The surface covered by the starting binder is a short stretch of helix, nonpolar apart from an arginine, together with a polar patch nearby. It belongs to a eukaryotic cofilin/tropomyosin-type actin-binding protein, and the binder is an 81-residue helical minibinder. All structures and binding outcomes here come from prediction, not from measurement.

Target sequence: MDIGIKVSDEVVQLWNELKIGKKYRWVIFTFSANLKEIIVEKKGEKDASYSSFLDELPPKDVRYAIYDYDFPMEDGTVRNKIVFVIWAPDVAPARRKMIITGSKVSLKNALPGVSVELQANDDADISEENMKTRCMKDVK

Starting binder: SNGLPPETKQIIIDILQEQIAELQKKLDKIVNGAAKLKLIQQKLGKKNPIIQKAIDLLMAEAMAVMGVMQEKDNIIEELRQ

Modelled complex:
């Protein structure tokens, strides 16, 4: 039985501030150095660009994120989805990829109300075009 | 603290970190091997019990290696307190 990785109180706090408080555009989570907790690493203000989010994702390591994404629909209305992102590039160390895969359910249980999940293994997966496409599919 | 001289703690930490680095290389090989077998099974277009058993054994070994790595990380953490 592997050691359980706990979701820190700060992760839940930042989730609520993003979801309910509408305070952040995105929040990035990582694992503590001792691998015992999921913790908040970085957060983006509401005026953060999508490219600024991409700049914060390490090319050779894993991260979780939540992203508050606004997008136009074909009818001209703007819709919103909060997206749970699993960033796991293929070149990341195997230990890190196994840990992020194995901790996903525990984290999702701490983030009630997430309906859109985005598994991203490369730049194409995390592109704004793919984010928008994924969110648009969830509306219909 | 745990009563060991600082230079002794550092020697132990260095040894464990070297062992963790070697275990990381082993883990990468195991996971890459499992990924190759998954790709072979996908290309065959059907589930193969022998290939699936080999995948399962590799993943069980990967989990065991991760457990040993975590135990060594826990010791390092204790020494640094």
């Amino acid at each position: 039985m592997d050691i359980g990785i706990k979701v820190s109180d700060e992760v839940v706090q930042l989730w609520n501030e993003l979801k309910i408080g509408k305070k952040y555009r995105w929040v990035i989570f990582t694992f503590s150095a001792n691998l015992k907790e999921i913790i908040v690493e970085k957060k983006g203000e509401k005026d953060a660009s999508y490219s600024s989010f991409l700049d914060e994702l390490p090319p050779k390591d894993v991260r979780y994120a939540i992203y508050d994404y606004d997008f136009p629909m074909e009818d001209g209305t703007v819709r919103n989805k909060i997206v749970f992102v699993i960033w796991a590039p293929d070149v990341a160390p195997a230990r890190r990829k196994m840990i992020i895969t194995g901790s996903k359910v525990s984290l999702k249980n701490a983030l009630p109300g997430v309906s859109v999940e985005l598994q991203a293994n490369d730049d194409a997966d995390i592109s704004e075009e793919n984010m928008k496409t994924r969110c648009m599919k969830d509306v219909k | 603290s745990n009563g060991l001289p600082p230079e002794t703690k550092q020697i132990i930490i260095d040894i464990l970190q070297e062992q963790i680095a070697e275990l990381q290389k082993k883990l990468d090989k195991i996971v890459n091997g499992a990924a190759k077998l998954k790709l072979i099974q996908q290309k065959l277009g059907k589930k193969n019990p022998i290939i699936q058993k080999a995948i399962d054994l590799l993943m069980a070994e990967a989990m065991a290696v991760m457990g040993v790595m975590q135990e060594k990380d826990n010791i390092i953490e204790e020494l640094r307190q």

At the outset, L27, D28 and V31 of the binder's first helix gather around target A94. On its second helix, A62, M63 and M66 lie against target M98, while M69, Q70 and D73 meet target R95. Binder Q70 and E77 also reach target N34, and E77 pairs with target K36. Each trial is compared with the working design, the best found up to that point.

Trial 1 makes D28S in the first helix, where the aspartate donates or accepts a hydrogen bond with the backbone of target A94. The variant scores below the starting design. The model cannot place it with confidence, so its contacts are unknown. Serine may be too short to stand in for the aspartate, and it also lacks the charge.

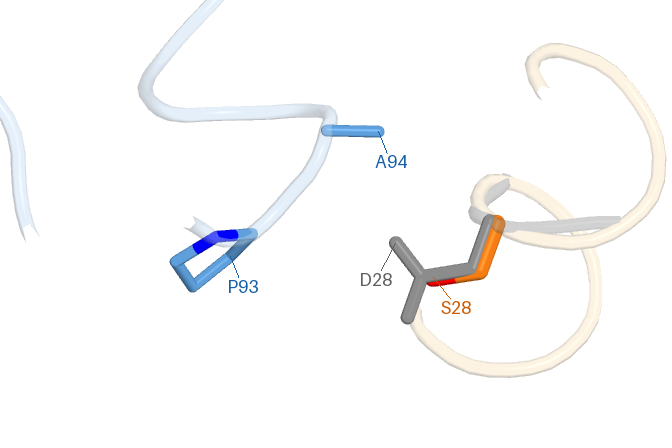
D28S near target P93 and A94, with the variant laid onto the earlier pose and, as in all close-ups, the old side chain gray, the new one orange and target residues blue. Only one of the repeated predictions is pictured each time, with dashes for its possible hydrogen bonds; some don't hold up in repeat predictions, and the text doesn't count them.

Trial 2 introduces M66N in the second helix, replacing a methionine that rests on target M98. The substitution is predicted to boost binding and enters the working design. N66 still touches M98 and now also lies against R95 and hydrogen-bonds to it. The binder shifts: V31 and N32 engage target K97, and the A35 backbone bonds to target N121. Meanwhile L27 and M69 leave R95, and D28 loses its bond to A94. A small amide plausibly suits this border between a nonpolar and a charged side chain, although the gain may owe as much to the new pose.

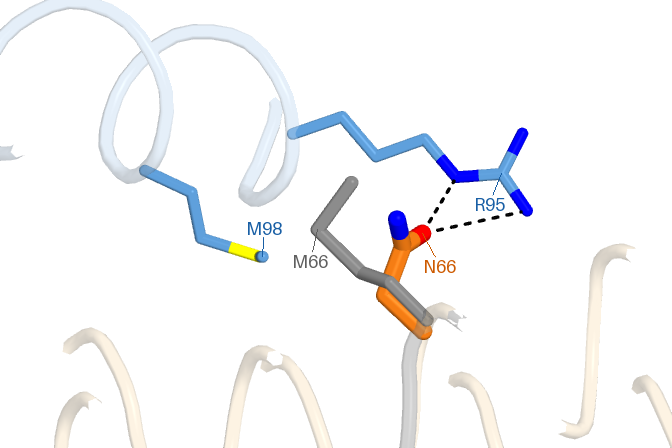
M66N with target R95 and M98, the old binder laid onto the new pose.

Trial 3 tests Q24D, at a first-helix glutamine that only grazes target A94. By the model, this variant is far less likely to bind, and it is not adopted. No reliable pose emerges, and so marginal an original contact does not explain the size of the drop.

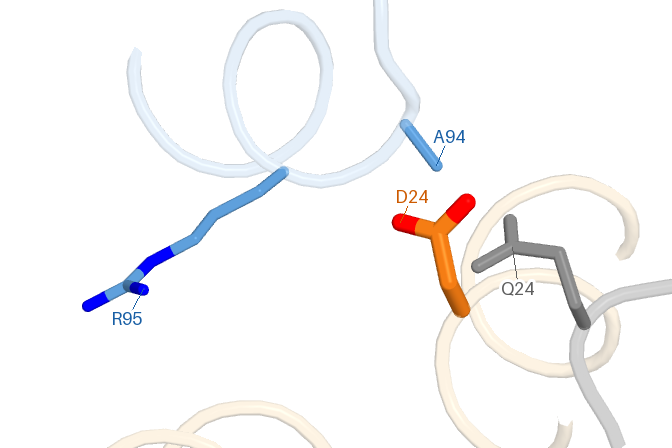
Q24D beside target A94 and R95.

In trial 4, the substitution is A35L, at a first-helix alanine whose link to the target is its backbone hydrogen bond with N121. The variant scores above the working design and replaces it. Leucine keeps that bond and adds packing against target K97. Elsewhere, binder V31 leaves A94, and binder K38 loses a hydrogen bond to T101 and sits near the like-charged K104. The larger side chain probably fills space along the hydrocarbon stem of K97 that alanine cannot reach.

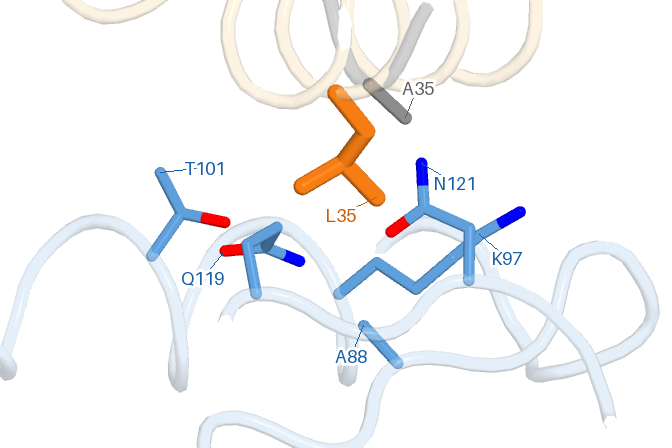
A35L among target A88, K97, T101, Q119 and N121.

Trial 5 reverses a charge with K43D, at a first-helix lysine that has no lasting contact with the target. Predicted binding is essentially unchanged, and the working design stays as it is. The aspartate makes no stable contact either, which suggests that the position lies outside the interface.

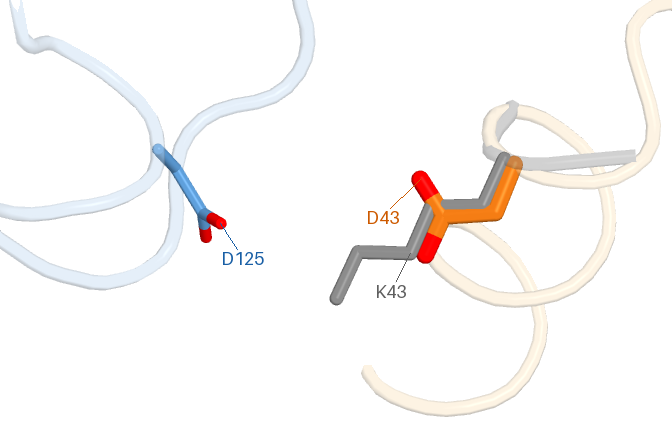
K43D with target D125.

Trial 6 examines V31F, where the valine sits against target K97 and M98. The variant scores far below the working design and yields no trustworthy pose. A likely reason is that an aromatic ring is too bulky for a position so close to the target helix.

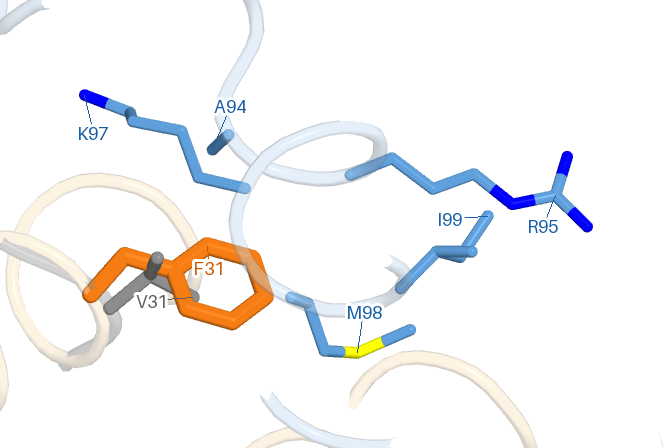
V31F near target A94, R95, K97, M98 and I99, with the variant laid onto the earlier pose.

Trial 7 combines Q24D, K43D and D73E. In the working design, Q24 brushes target A94, while neither K43 nor the second-helix D73 holds a contact. Together the substitutions are predicted to boost binding, and all three are carried forward. E73 forms a salt bridge with target R95, D24 still only brushes A94, and D43 remains free. Binder L27 regains R95, D28 pairs with K97 and L35 reaches A88, while N66 stops packing on R95 but keeps its hydrogen bond. Glutamate's extra reach is an attractive explanation, but D73E is not tested alone and cannot be given the credit. Q24D, so costly by itself in trial 3, is tolerated in this context for reasons the contacts do not reveal.

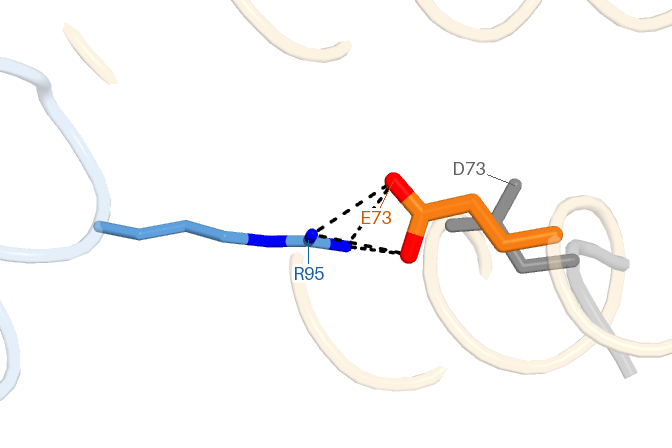
D73E with target R95.

Trial 8 brings together L39S, Q42E and A62P. In the first helix, L39 lies across target Q119, N121 and D125, and Q42 packs against L118, Q119 and R134, with hydrogen bonds to the Q119 backbone and, through its own backbone, to R134. In the second helix, A62 touches target M98. The variant is far less likely to bind, by the model, and is set aside. S39 hardly reaches the leucine's partners. E42 gains a salt bridge with R134 but comes close to the like-charged E117, and P62 stays on M98. Binder D24 moves onto P93 and A94, as L27 loses A94 and R95 and D28 loses A94. Reduced packing, charge repulsion and a proline within a helix could each contribute, and the trial does not separate them.

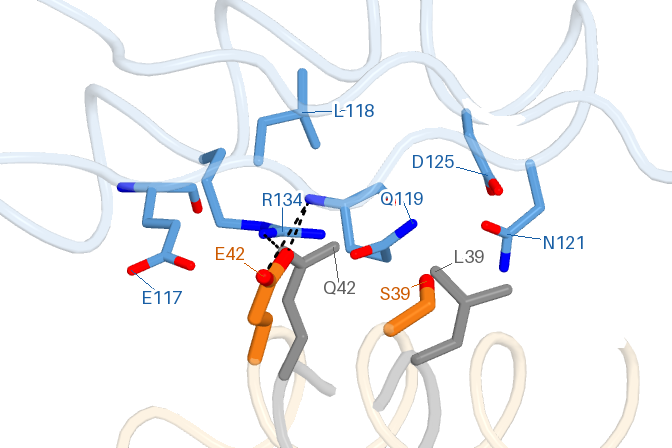
Q42E and L39S with target E117, L118, Q119, N121, D125 and R134.

Trial 9 makes L39Q, M59Y and N66M. L39 covers target Q119, N121 and D125, the second-helix M59 rests on M98 and T101, and N66 bonds to R95 while touching M98. The set is predicted to diminish binding sharply and is not kept. Q39 only skims its neighbors, Y59 adds a contact with target M1, and M66 retains M98 without the bond to R95. Binder L35 leaves A88 and moves its backbone bond from N121 to Q119, while V31 picks up A94 and M63 picks up M98. Undoing the favorable substitution of trial 2 is one plausible cause and looser packing at position 39 is another, but the tyrosine cannot be excluded.

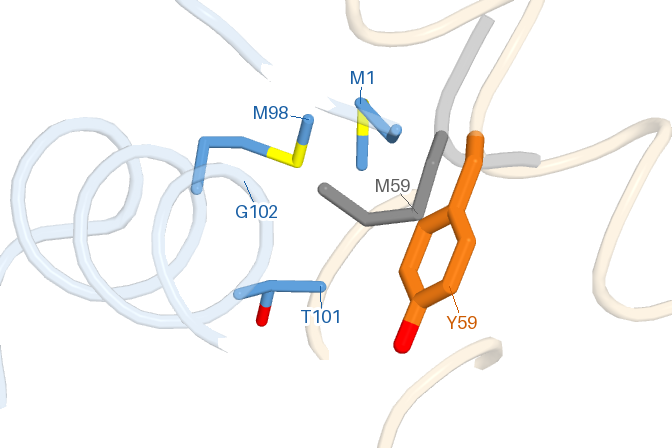
M59Y with target M1, M98, T101 and G102.

Trial 10 groups L39I, A60M and M69I. L39 again starts on target Q119, N121 and D125, whereas in the second helix A60 grazes M1 and M69 grazes R95. The variant scores about level with the working design, which is retained. I39 holds Q119 and N121 but not D125, M60 remains marginal, and I69 has no persistent contact. Binder L27 also loses R95. Isoleucine seems to preserve enough nonpolar bulk at position 39, and the other positions are probably too peripheral to matter much.

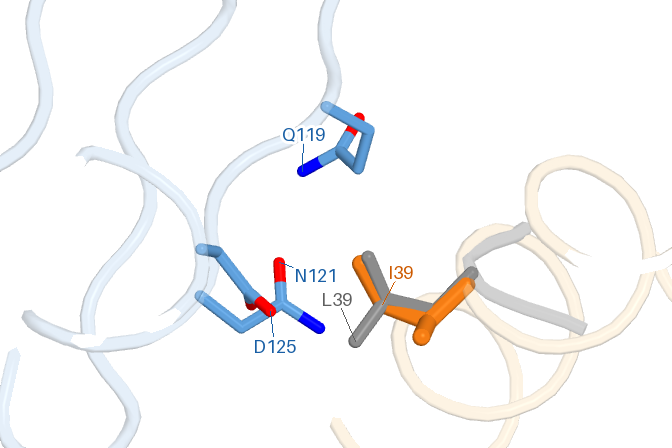
L39I with target Q119, N121 and D125.

Trial 11 turns to K38D, at a first-helix lysine that lies on target T101 and Q119, close to the positive charge of K104. The model finds the variant about as likely to bind as before, so it is not taken up. D38 forms a salt bridge with K104 but gives up the lysine's packing. Binder L39 also loses N121 and D125, and the L35 backbone bond switches from N121 to Q119. The better charge pairing may be offset by these losses, or may simply be worth little at this position.

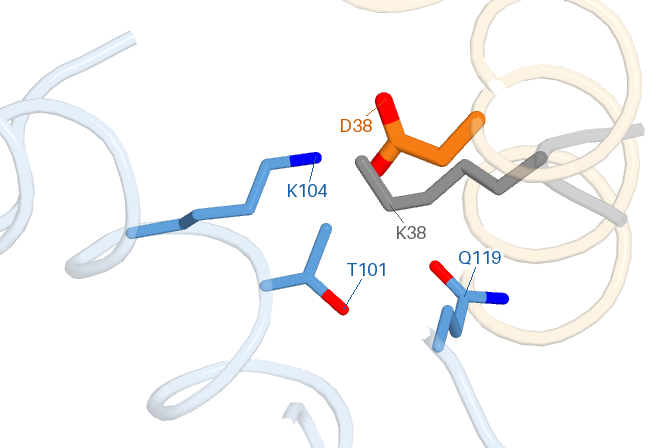
K38D with target T101, K104 and Q119.

Trial 12 revisits V31F, now in the design from trial 7, where the valine still contacts target K97 and M98. It scores far below the working design. This time there is a pose to inspect: F31 touches A94, K97 and M98, but the binder is displaced. Binder D28 and N32 lose their polar links to K97, and L35 loses A88, although E77 gains a salt bridge with target K36. This supports the inference that the ring is accommodated only by unseating its neighbors.

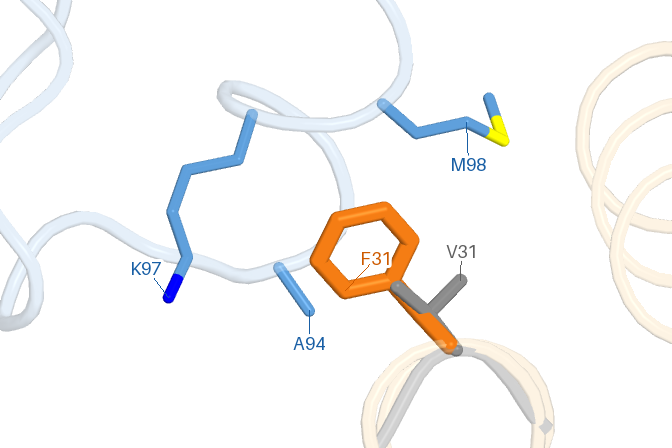
V31F with target A94, K97 and M98, the old binder laid onto the new pose.

Trial 13 shrinks the same valine, between target K97 and M98, with V31A. Predicted binding hardly moves, and valine stays. A31 keeps K97 and loses M98, which binder L27 now touches. The position appears to tolerate spare room much better than extra bulk, perhaps because a neighbor can compensate.

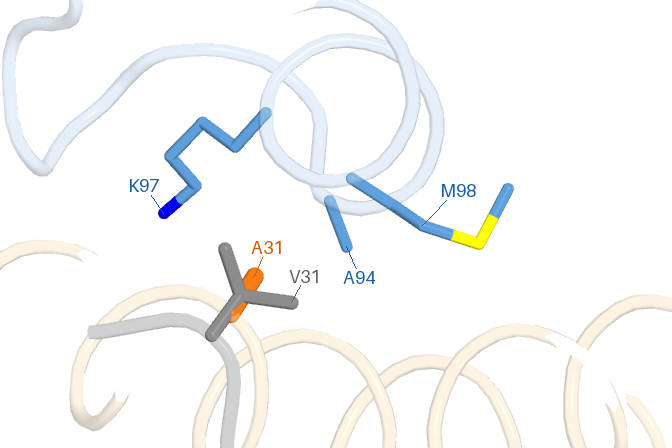
V31A with target A94, K97 and M98.

Trial 14 applies K38H to the lysine that contacts target T101 and Q119 near K104. The variant scores on a par with the working design and does not replace it. Histidine keeps only Q119, shedding both the T101 contact and the like-charge pairing. With lysine, aspartate and histidine faring alike, charge here seems to have little net effect.

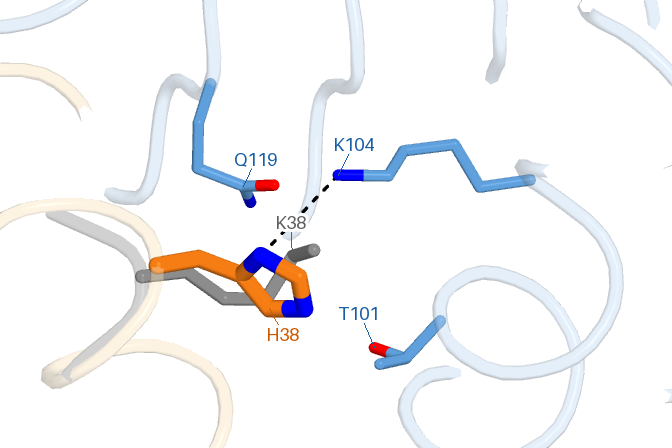
K38H with target T101, K104 and Q119.

Trial 15 makes L39M alone, at the leucine spanning target Q119, N121 and D125. The substitution is predicted to leave binding about the same, and leucine is retained. Methionine touches the same residues, consistent with a preference for a medium-sized nonpolar side chain of no particular shape.

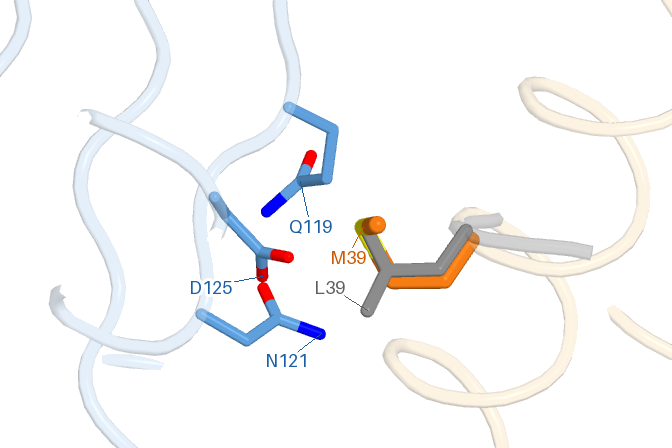
L39M with target Q119, N121 and D125.

Trial 16 tests L27F, where the first-helix leucine sits on target A94 and R95. The substitution is predicted to diminish binding greatly and is dropped. F27 keeps those contacts and adds M98, but binder D28 loses its salt bridge with K97, L39 leaves D125, and the Q42 backbone loses its bond to R134. Because the losses extend so far along the helix, the ring probably nudges the whole helix out of place.

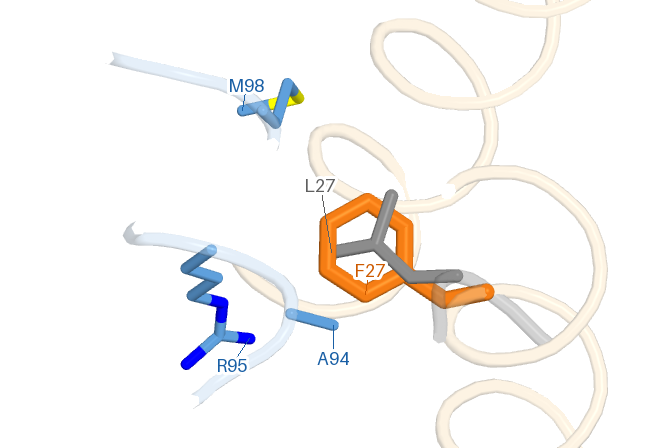
L27F with target A94, R95 and M98.

The best design overall is that of trial 7, carrying Q24D, A35L, K43D, M66N and D73E. It scores far above the starting design, and its interface is predicted with confidence.

Final binder: SNGLPPETKQIIIDILQEQIAELDKKLDKIVNGALKLKLIQQDLGKKNPIIQKAIDLLMAEAMAVNGVMQEKENIIEELRQ

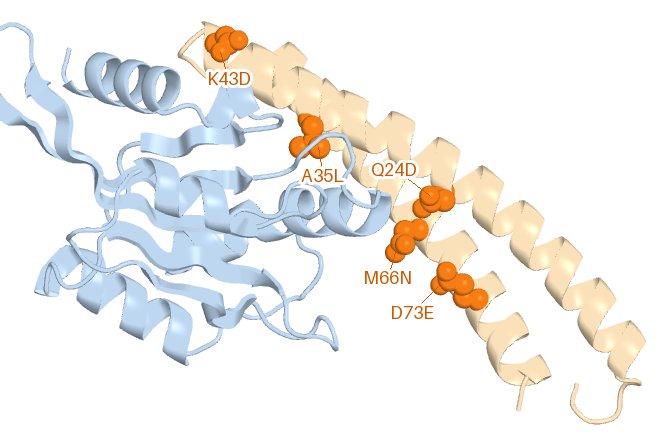
The whole final complex, with the target pale blue, the binder pale orange and the side chains that differ from the start as orange spheres.

For this target, the predictions favor compact nonpolar side chains against the helix bearing A94, K97 and M98, with polar partners for its basic residues. On the binder, this means leucine at 27, valine or alanine at 31 and leucine at 35, with M59 and A62 also covering target M98 and M63 meeting target M1 and I3. Asparagine is favored over methionine at 66, where it bonds to target R95. The best model also pairs binder E73 with R95, and D28 and N32 with K97, although the separate contributions of these pairings are not established.

Along the target strand around Q119, the predictions are compatible with leucine, isoleucine or methionine at binder position 39, while Q42 supplies packing and hydrogen bonds. Positions 38 and 43, and apparently 60 and 69, are permissive. The clearest thing to avoid is phenylalanine at 27 or 31. Serine at 28 is also disfavored in the starting design, and aspartate at 24 depends on context. Polar residues at 39, glutamate at 42, tyrosine at 59 and proline at 62 warrant caution, though they appear only in combinations that score poorly.